The target was the manganese transport regulator.

Target sequence: MGTPSTLRTESSACCRIELTDTVEDYLKAIFAITSLGEPASTSGVAARLSVTPPSVTAMLHRMRDSGLVATTTWGHVLLTEHGAVHARSVVRRHRLLETFLHRVLGVSWDEVHEEAEVLEHHLSTRLENLIDAALGFPDRDPHGDPIPSVRGKHEEHGETPLAQSGPGDIFLVQRVYDTDSIALRHLAELDIRPGVSIEVERRPSDLAPMWVRVGGERCSLSCAVVNLIHGRIESSAAAS

Starting minibinder sequence: SAAFWLRIEWILKVLYRLIQRYHRQGRISPREAREDLARLRRAIARTKVRYREVRREERRLGLHQ

Predicted starting complex, target first:
Amino acid sequence: MGTPSTLRTESSACCRIELTDTVEDYLKAIFAITSLGEPASTSGVAARLSVTPPSVTAMLHRMRDSGLVATTTWGHVLLTEHGAVHARSVVRRHRLLETFLHRVLGVSWDEVHEEAEVLEHHLSTRLENLIDAALGFPDRDPHGDPIPSVRGKHEEHGETPLAQSGPGDIFLVQRVYDTDSIALRHLAELDIRPGVSIEVERRPSDLAPMWVRVGGERCSLSCAVVNLIHGRIESSAAAS
Amino acid sequence: SAAFWLRIEWILKVLYRLIQRYHRQGRISPREAREDLARLRRAIARTKVRYREVRREERRLGLHQ
């Protein structure tokens, strides 16, 4: 990334194209929906951005004319390769900013998202790369979200929702969605964050609290909190 | 809240100083520095406008600190 020019990637030239803040927000929304394996519908984009469906339709038309998106015959929205390059660039800026705010400026992980949303539109590619280098080229942000590379060649998959784990499983937390600030503060108090292993004890039903053990301490996680946590099952007591 | 926008302004000023430092160290060119600093100055100006708007609204509603 900060290597000599003989290693510079094609995305550097693409990143010189300035997009409006609104187009960048749309690119992030489409990227997020499709990264979950879901189709990006006009209604899904509208809901995610809290805007009207006619506004989404109008913007998607302009984005299609600019070569950033394509639509299927069923009305789903897909990023073109060009659109995906820009989407990964915006997501990269966002996640690098969250990491900078958290590690360098001490902003709590439940507050960094909102600040990054404002700041990301003001970051040049050059400043983004300086921040990346200053942080030591982090792979993940404070919530465990992967930070896209400049070329966007990362394939991030294979994470399992904690809700799918069962009694006796040892679950490695890799990612926590940052959509609920109260839950994030609560998880911090329990020392549950990316990189921590927890033992799943029991959950009577999908609607009941899940009992877990963290560092030998037993605690209960509400359904809403469980649904924010993703990672990998490292082992199961039943398998031995 | 008005406090949120003060924090945004503070963060933008930190980034401004980082660019100035990298320019002094020769890590970015004078042209690159001018472009980045101009972008940050515009963002700071917009943030100050937003701060004043929010502060006026908080005072109108009795929500000031």

All structures and changes in binding were computed, not measured.

## Trial 1: L40->F

L40, in the binder's second helix, lay against target L127. Predicted binding improved greatly after L40->F, which became the baseline. The phenylalanine reached target H122 as well as L127, suggesting that its larger ring filled the space better. Elsewhere, binder L18, Y22 and R27 gained contacts with target F100, L127 and L130, respectively, while binder L15 lost target L127.

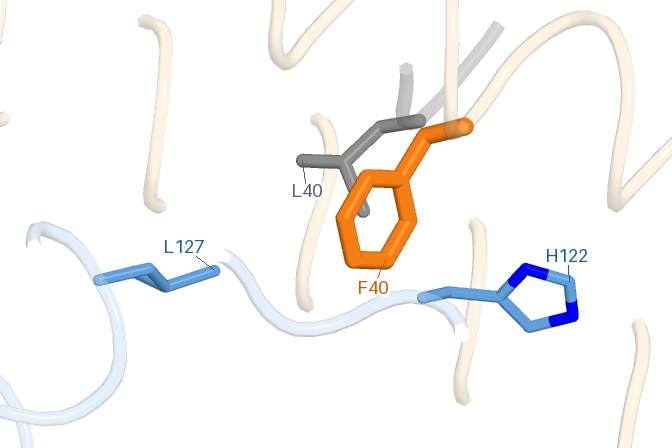
L40->F beside target H122 and L127, with the old side chain gray, the new one orange and target residues blue. These views use one predicted model apiece and draw its polar contacts as dashes; only those that persist from model to model count as bonds in the text.

## Trial 2: F4->N

F4, early in the binder's first helix, rested on target E114, E115 and V118. Compared with the baseline, F4->N was predicted to reduce affinity sharply. The variant could not be placed reliably on the target. A small polar amide probably could not replace the ring's broad contact with the valine and the glutamates' carbon chains.

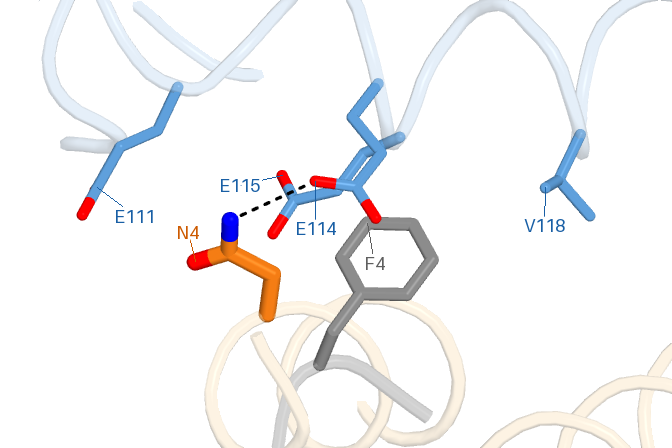
F4->N with target E111, E114, E115 and V118.

## Trial 3: I11->V

I11, in the binder's first helix, touched target L101, L105, E115 and L119. Modelled binding held steady with I11->V, and the baseline kept isoleucine. Valine gave up E115 but still met the leucines, which suggested that these hydrophobic contacts were the ones that mattered here.

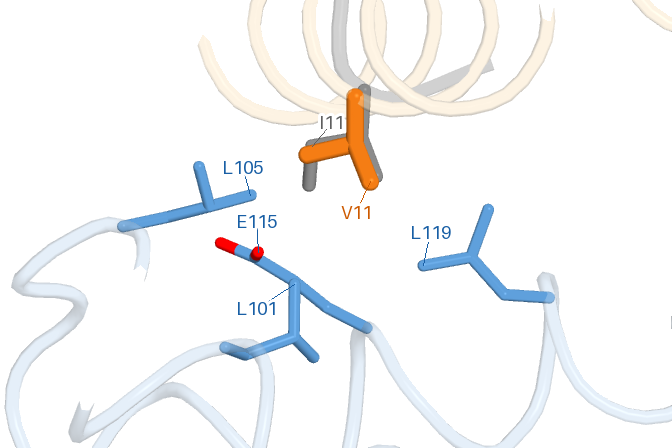
I11->V with target L101, L105, E115 and L119.

## Trial 4: I8->V

Binder I8, also in the first helix, sat against E115, V118 and L119 on a target helix. I8->V came out as a large predicted loss and was dropped. No dependable bound structure emerged. Valine is only one carbon smaller, so the fit here may have required isoleucine's full reach.

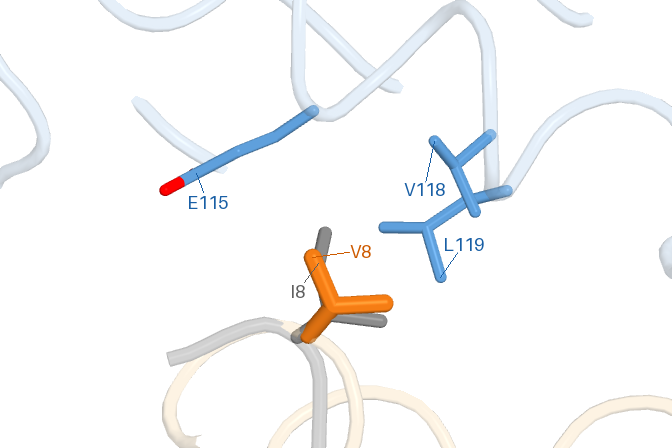
I8->V with target E115, V118 and L119.

## Trial 5: R7->Q

R7, in the binder's first helix, lay along target E115 and formed a salt bridge with it. With R7->Q introduced, binding was expected to weaken greatly. The model was too uncertain to assign new contacts. Glutamine can form hydrogen bonds but is shorter and uncharged, making loss of the salt bridge a plausible cause.

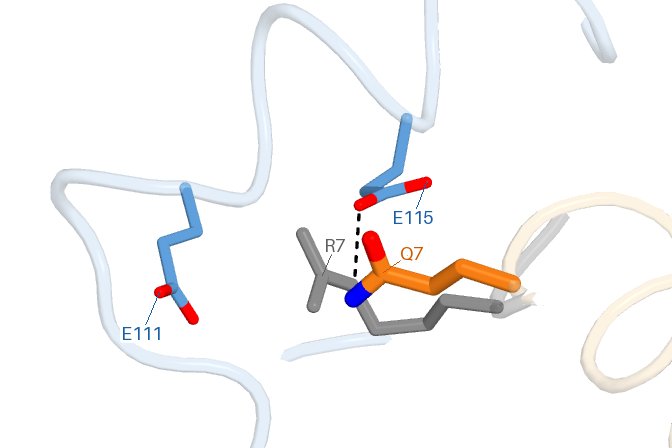
R7->Q with target E111 and E115.

## Trial 6: Y22->I

Y22, late in the binder's first helix, contacted target L127 and L130. The Y22->I variant was predicted to bind far more loosely than the baseline. Isoleucine retained only L130, while binder L18 lost target F100 and binder R27 lost target L130. A short, branched side chain apparently could not span both leucines as the ring had.

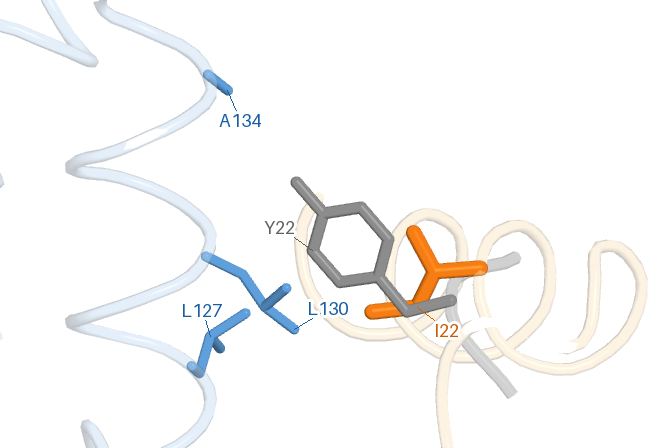
Y22->I with target L127, L130 and A134.

## Trial 7: R7->V

R7->V put a small hydrophobic residue in place of the binder arginine that paired with target E115. Computed binding deteriorated severely, and R7 stayed. The variant had no trustworthy placement on the target. Since polar and nonpolar replacements both fared badly, arginine's charge, length or both probably mattered.

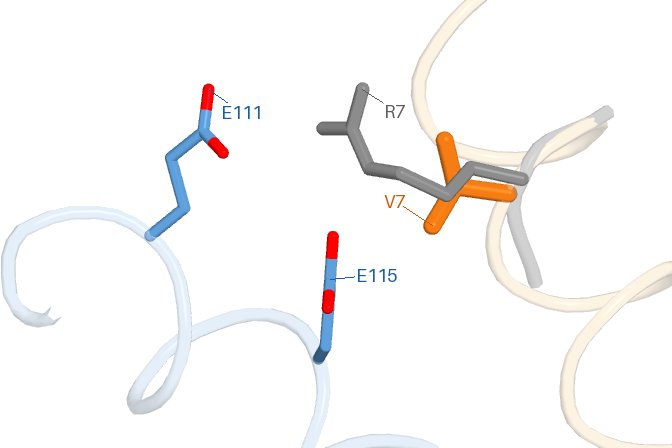
R7->V laid onto the earlier design's pose, with target E111 and E115.

## Trial 8: R46->A

In the baseline, R46 of the binder's second helix only grazed target H122. R46->A was predicted to reduce affinity and was not kept. Alanine made no lasting contact with the target. Losing so marginal an interaction did not fully explain the decline.

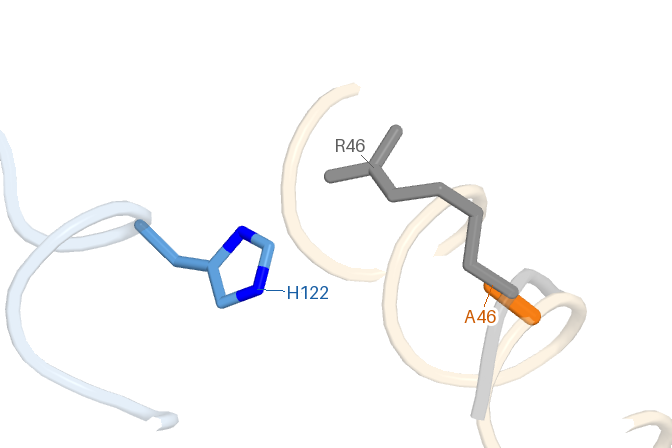
R46->A with target H122.

## Trial 9: R27->K

R27, in the loop between the binder's helices, leaned on target L130. Predicted binding improved with R27->K, which joined F40 in the baseline. Lysine kept the positive charge and still touched L130. Its slimmer tip may have fitted better beside the leucine, but the unchanged contacts left the reason open.

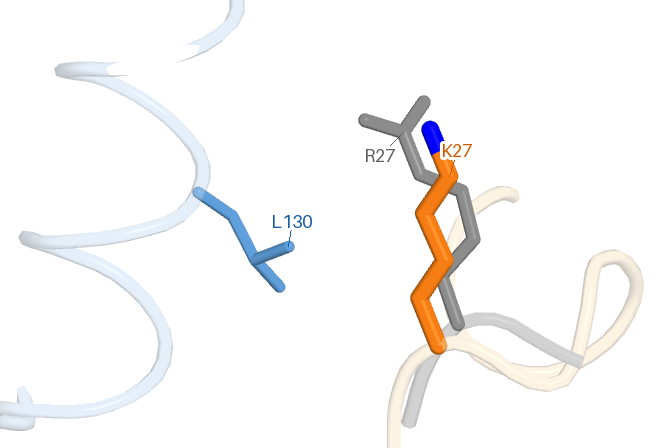
R27->K with target L130.

## Trial 10: Y22->F

Y22->F removed the hydroxyl from the binder ring that spanned target L127 and L130. The computed effect was about neutral, and tyrosine was retained. Phenylalanine touched both leucines too. Together with Y22->I, this suggested that the aromatic ring did the work and the hydroxyl added little.

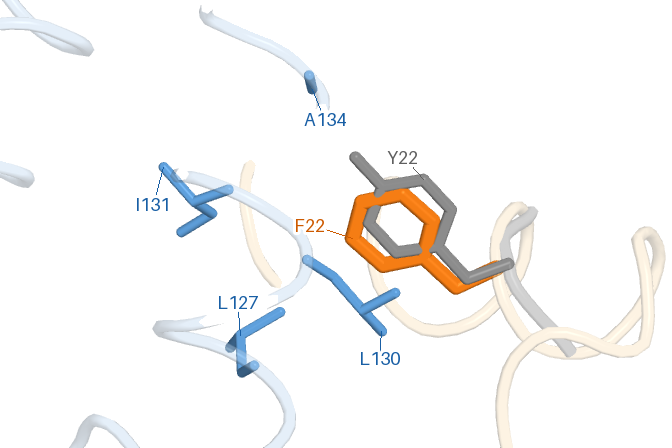
Y22->F with target L127, L130, I131 and A134.

## Trial 11: W10->M

W10, in the binder's first helix, rested against target L105. With W10->M in place, binding was expected to weaken, so the baseline was unchanged. Methionine held no consistent target contact. Although hydrophobic, its thin, flexible chain probably could not cover the leucine as the broad indole ring had.

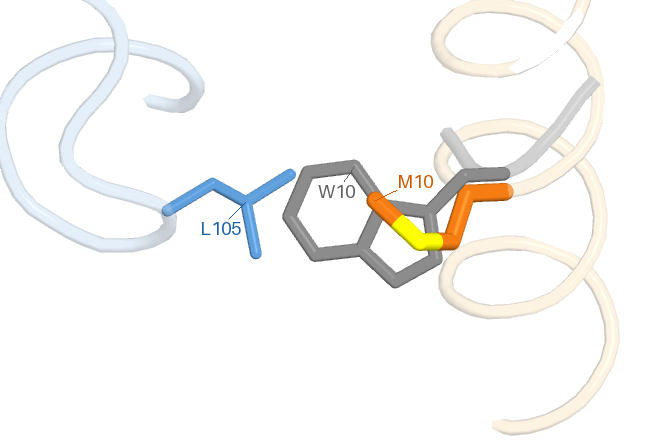
W10->M with target L105.

## Trial 12: F4->R

F4->R placed a positive charge where the binder's ring had covered target E114, E115 and V118. The variant was modelled as a much weaker binder than the baseline. Arginine formed a salt bridge with E114 and a hydrogen bond to its backbone, but the ring's packing was gone. These polar bonds, which compete with water, apparently could not make up for it.

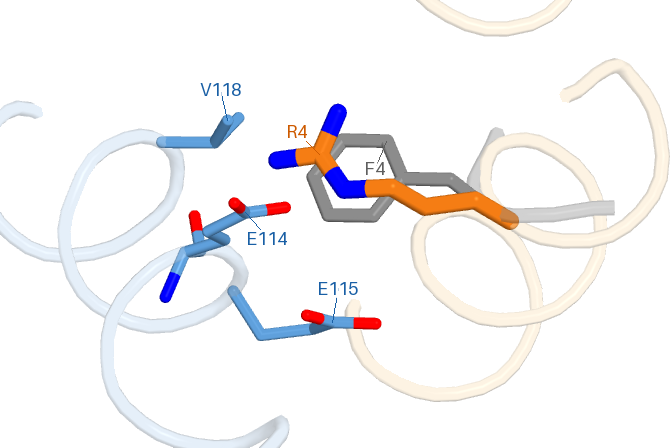
F4->R with target E114, E115 and V118.

## Trial 13: F40->L

Binder F40 touched target H122 and L127, and F40->L restored the starting residue, now alongside K27. Predicted binding deteriorated sharply, so F40 remained. Leucine only brushed H122. Binder Y22 and K27 lost target L127 and L130, respectively, although binder I8 gained target L119. As in trial 1, the ring seemed to support contacts beyond its own.

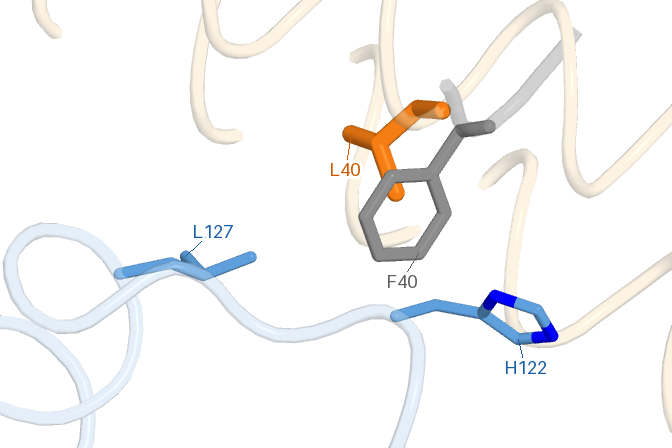
F40->L with target H122 and L127.

## Trial 14: V49->A

V49, in the binder's second helix, had no persistent contact with the target. V49->A was predicted to roughly preserve affinity and was not carried forward. Alanine did not engage the target either, so the substitution probably mattered little because it lay outside the interface.

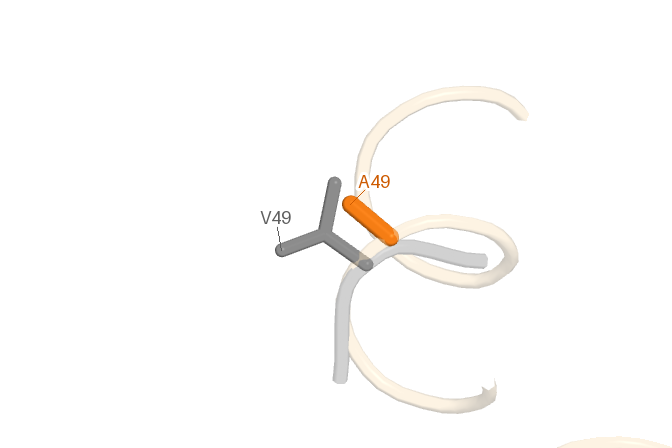
V49->A, with no target residue close enough to be drawn.

## Trial 15: I19->V

I19, in the binder's first helix, met target L127. Modelled binding improved with I19->V, and the substitution entered the baseline with F40 and K27. Valine still touched L127, while binder I8 and D36 gained packing against target L119 and R126, respectively. The smaller side chain may have let the binder's helices settle more closely onto the target.

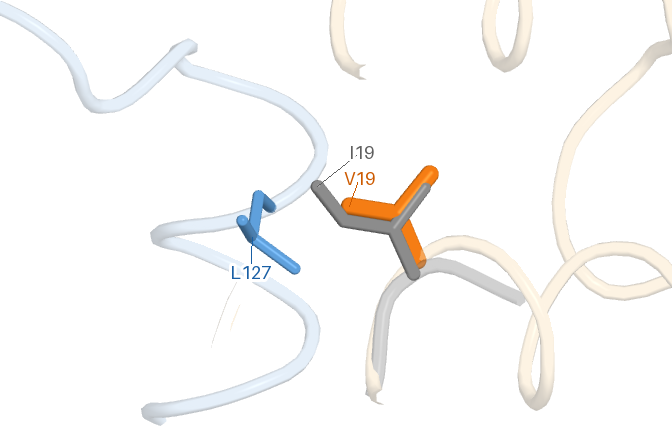
I19->V with target L127.

## Trial 16: F4->W

F4->W enlarged the binder ring lying on target E114, E115 and V118. The result was a predicted loss, and F4 stayed. Tryptophan kept the same partners, but binder W5 lost target V118 and binder I8 lost target L119. Its bulk may have lifted these neighbours away. Taken with F4->N and F4->R, this pointed to a site suited to a ring of phenylalanine's size.

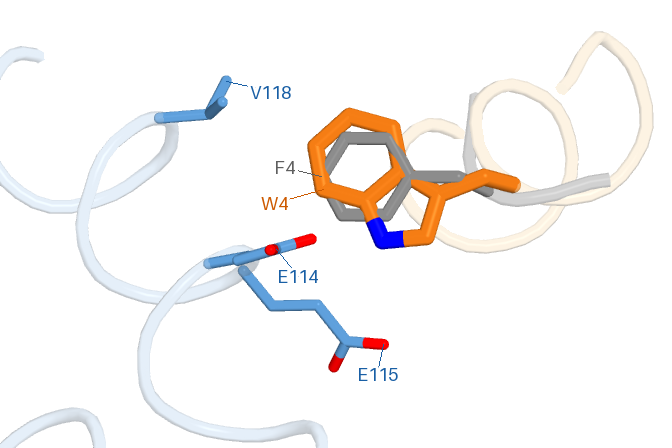
F4->W with target E114, E115 and V118.

## Final design and target preferences

The best design carried I19->V + R27->K + L40->F. It was predicted to bind far better than the start, and its interface was modelled with confidence.

Final sequence: SAAFWLRIEWILKVLYRLVQRYHRQGKISPREAREDLARFRRAIARTKVRYREVRREERRLGLHQ

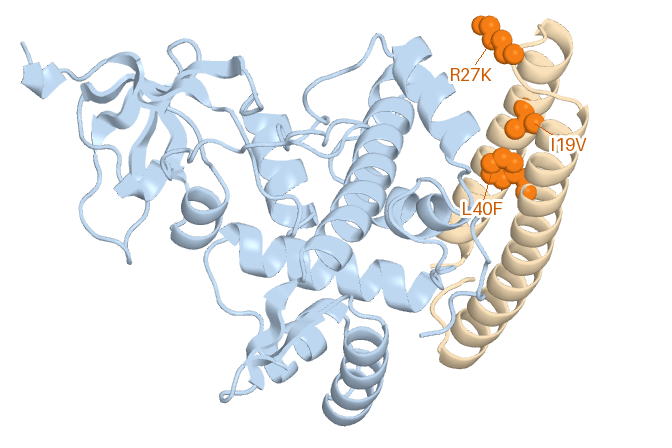
The whole final complex, with the target pale blue, the binder pale orange and the side chains changed by I19->V + R27->K + L40->F as orange spheres.

The predictions favored a hydrophobic binder face over target F100, L101, L105, V118, L119, L127 and L130, with complementary charges at its edges. In the binder's first helix, that meant phenylalanine at 4, arginine at 7 to pair with target E115, isoleucine at 8 and tryptophan at 10. Position 11 accepted isoleucine or valine, 19 did better with valine, and 22 called for an aromatic ring, either tyrosine or phenylalanine.

Further along the binder, they favored lysine at 27 and, most strongly, phenylalanine at 40 against target H122 and L127. Binder R46 was preferred to alanine for unclear reasons. Binder E32, E35 and D36 gathered around target R126 in the final model, though no trial tested them.

The predictions argued against shrinking binder positions 8, 10 or 40, removing the charge at 7, replacing the ring at 22 with a branched chain, or making position 4 polar or bulkier, even where a new salt bridge could form.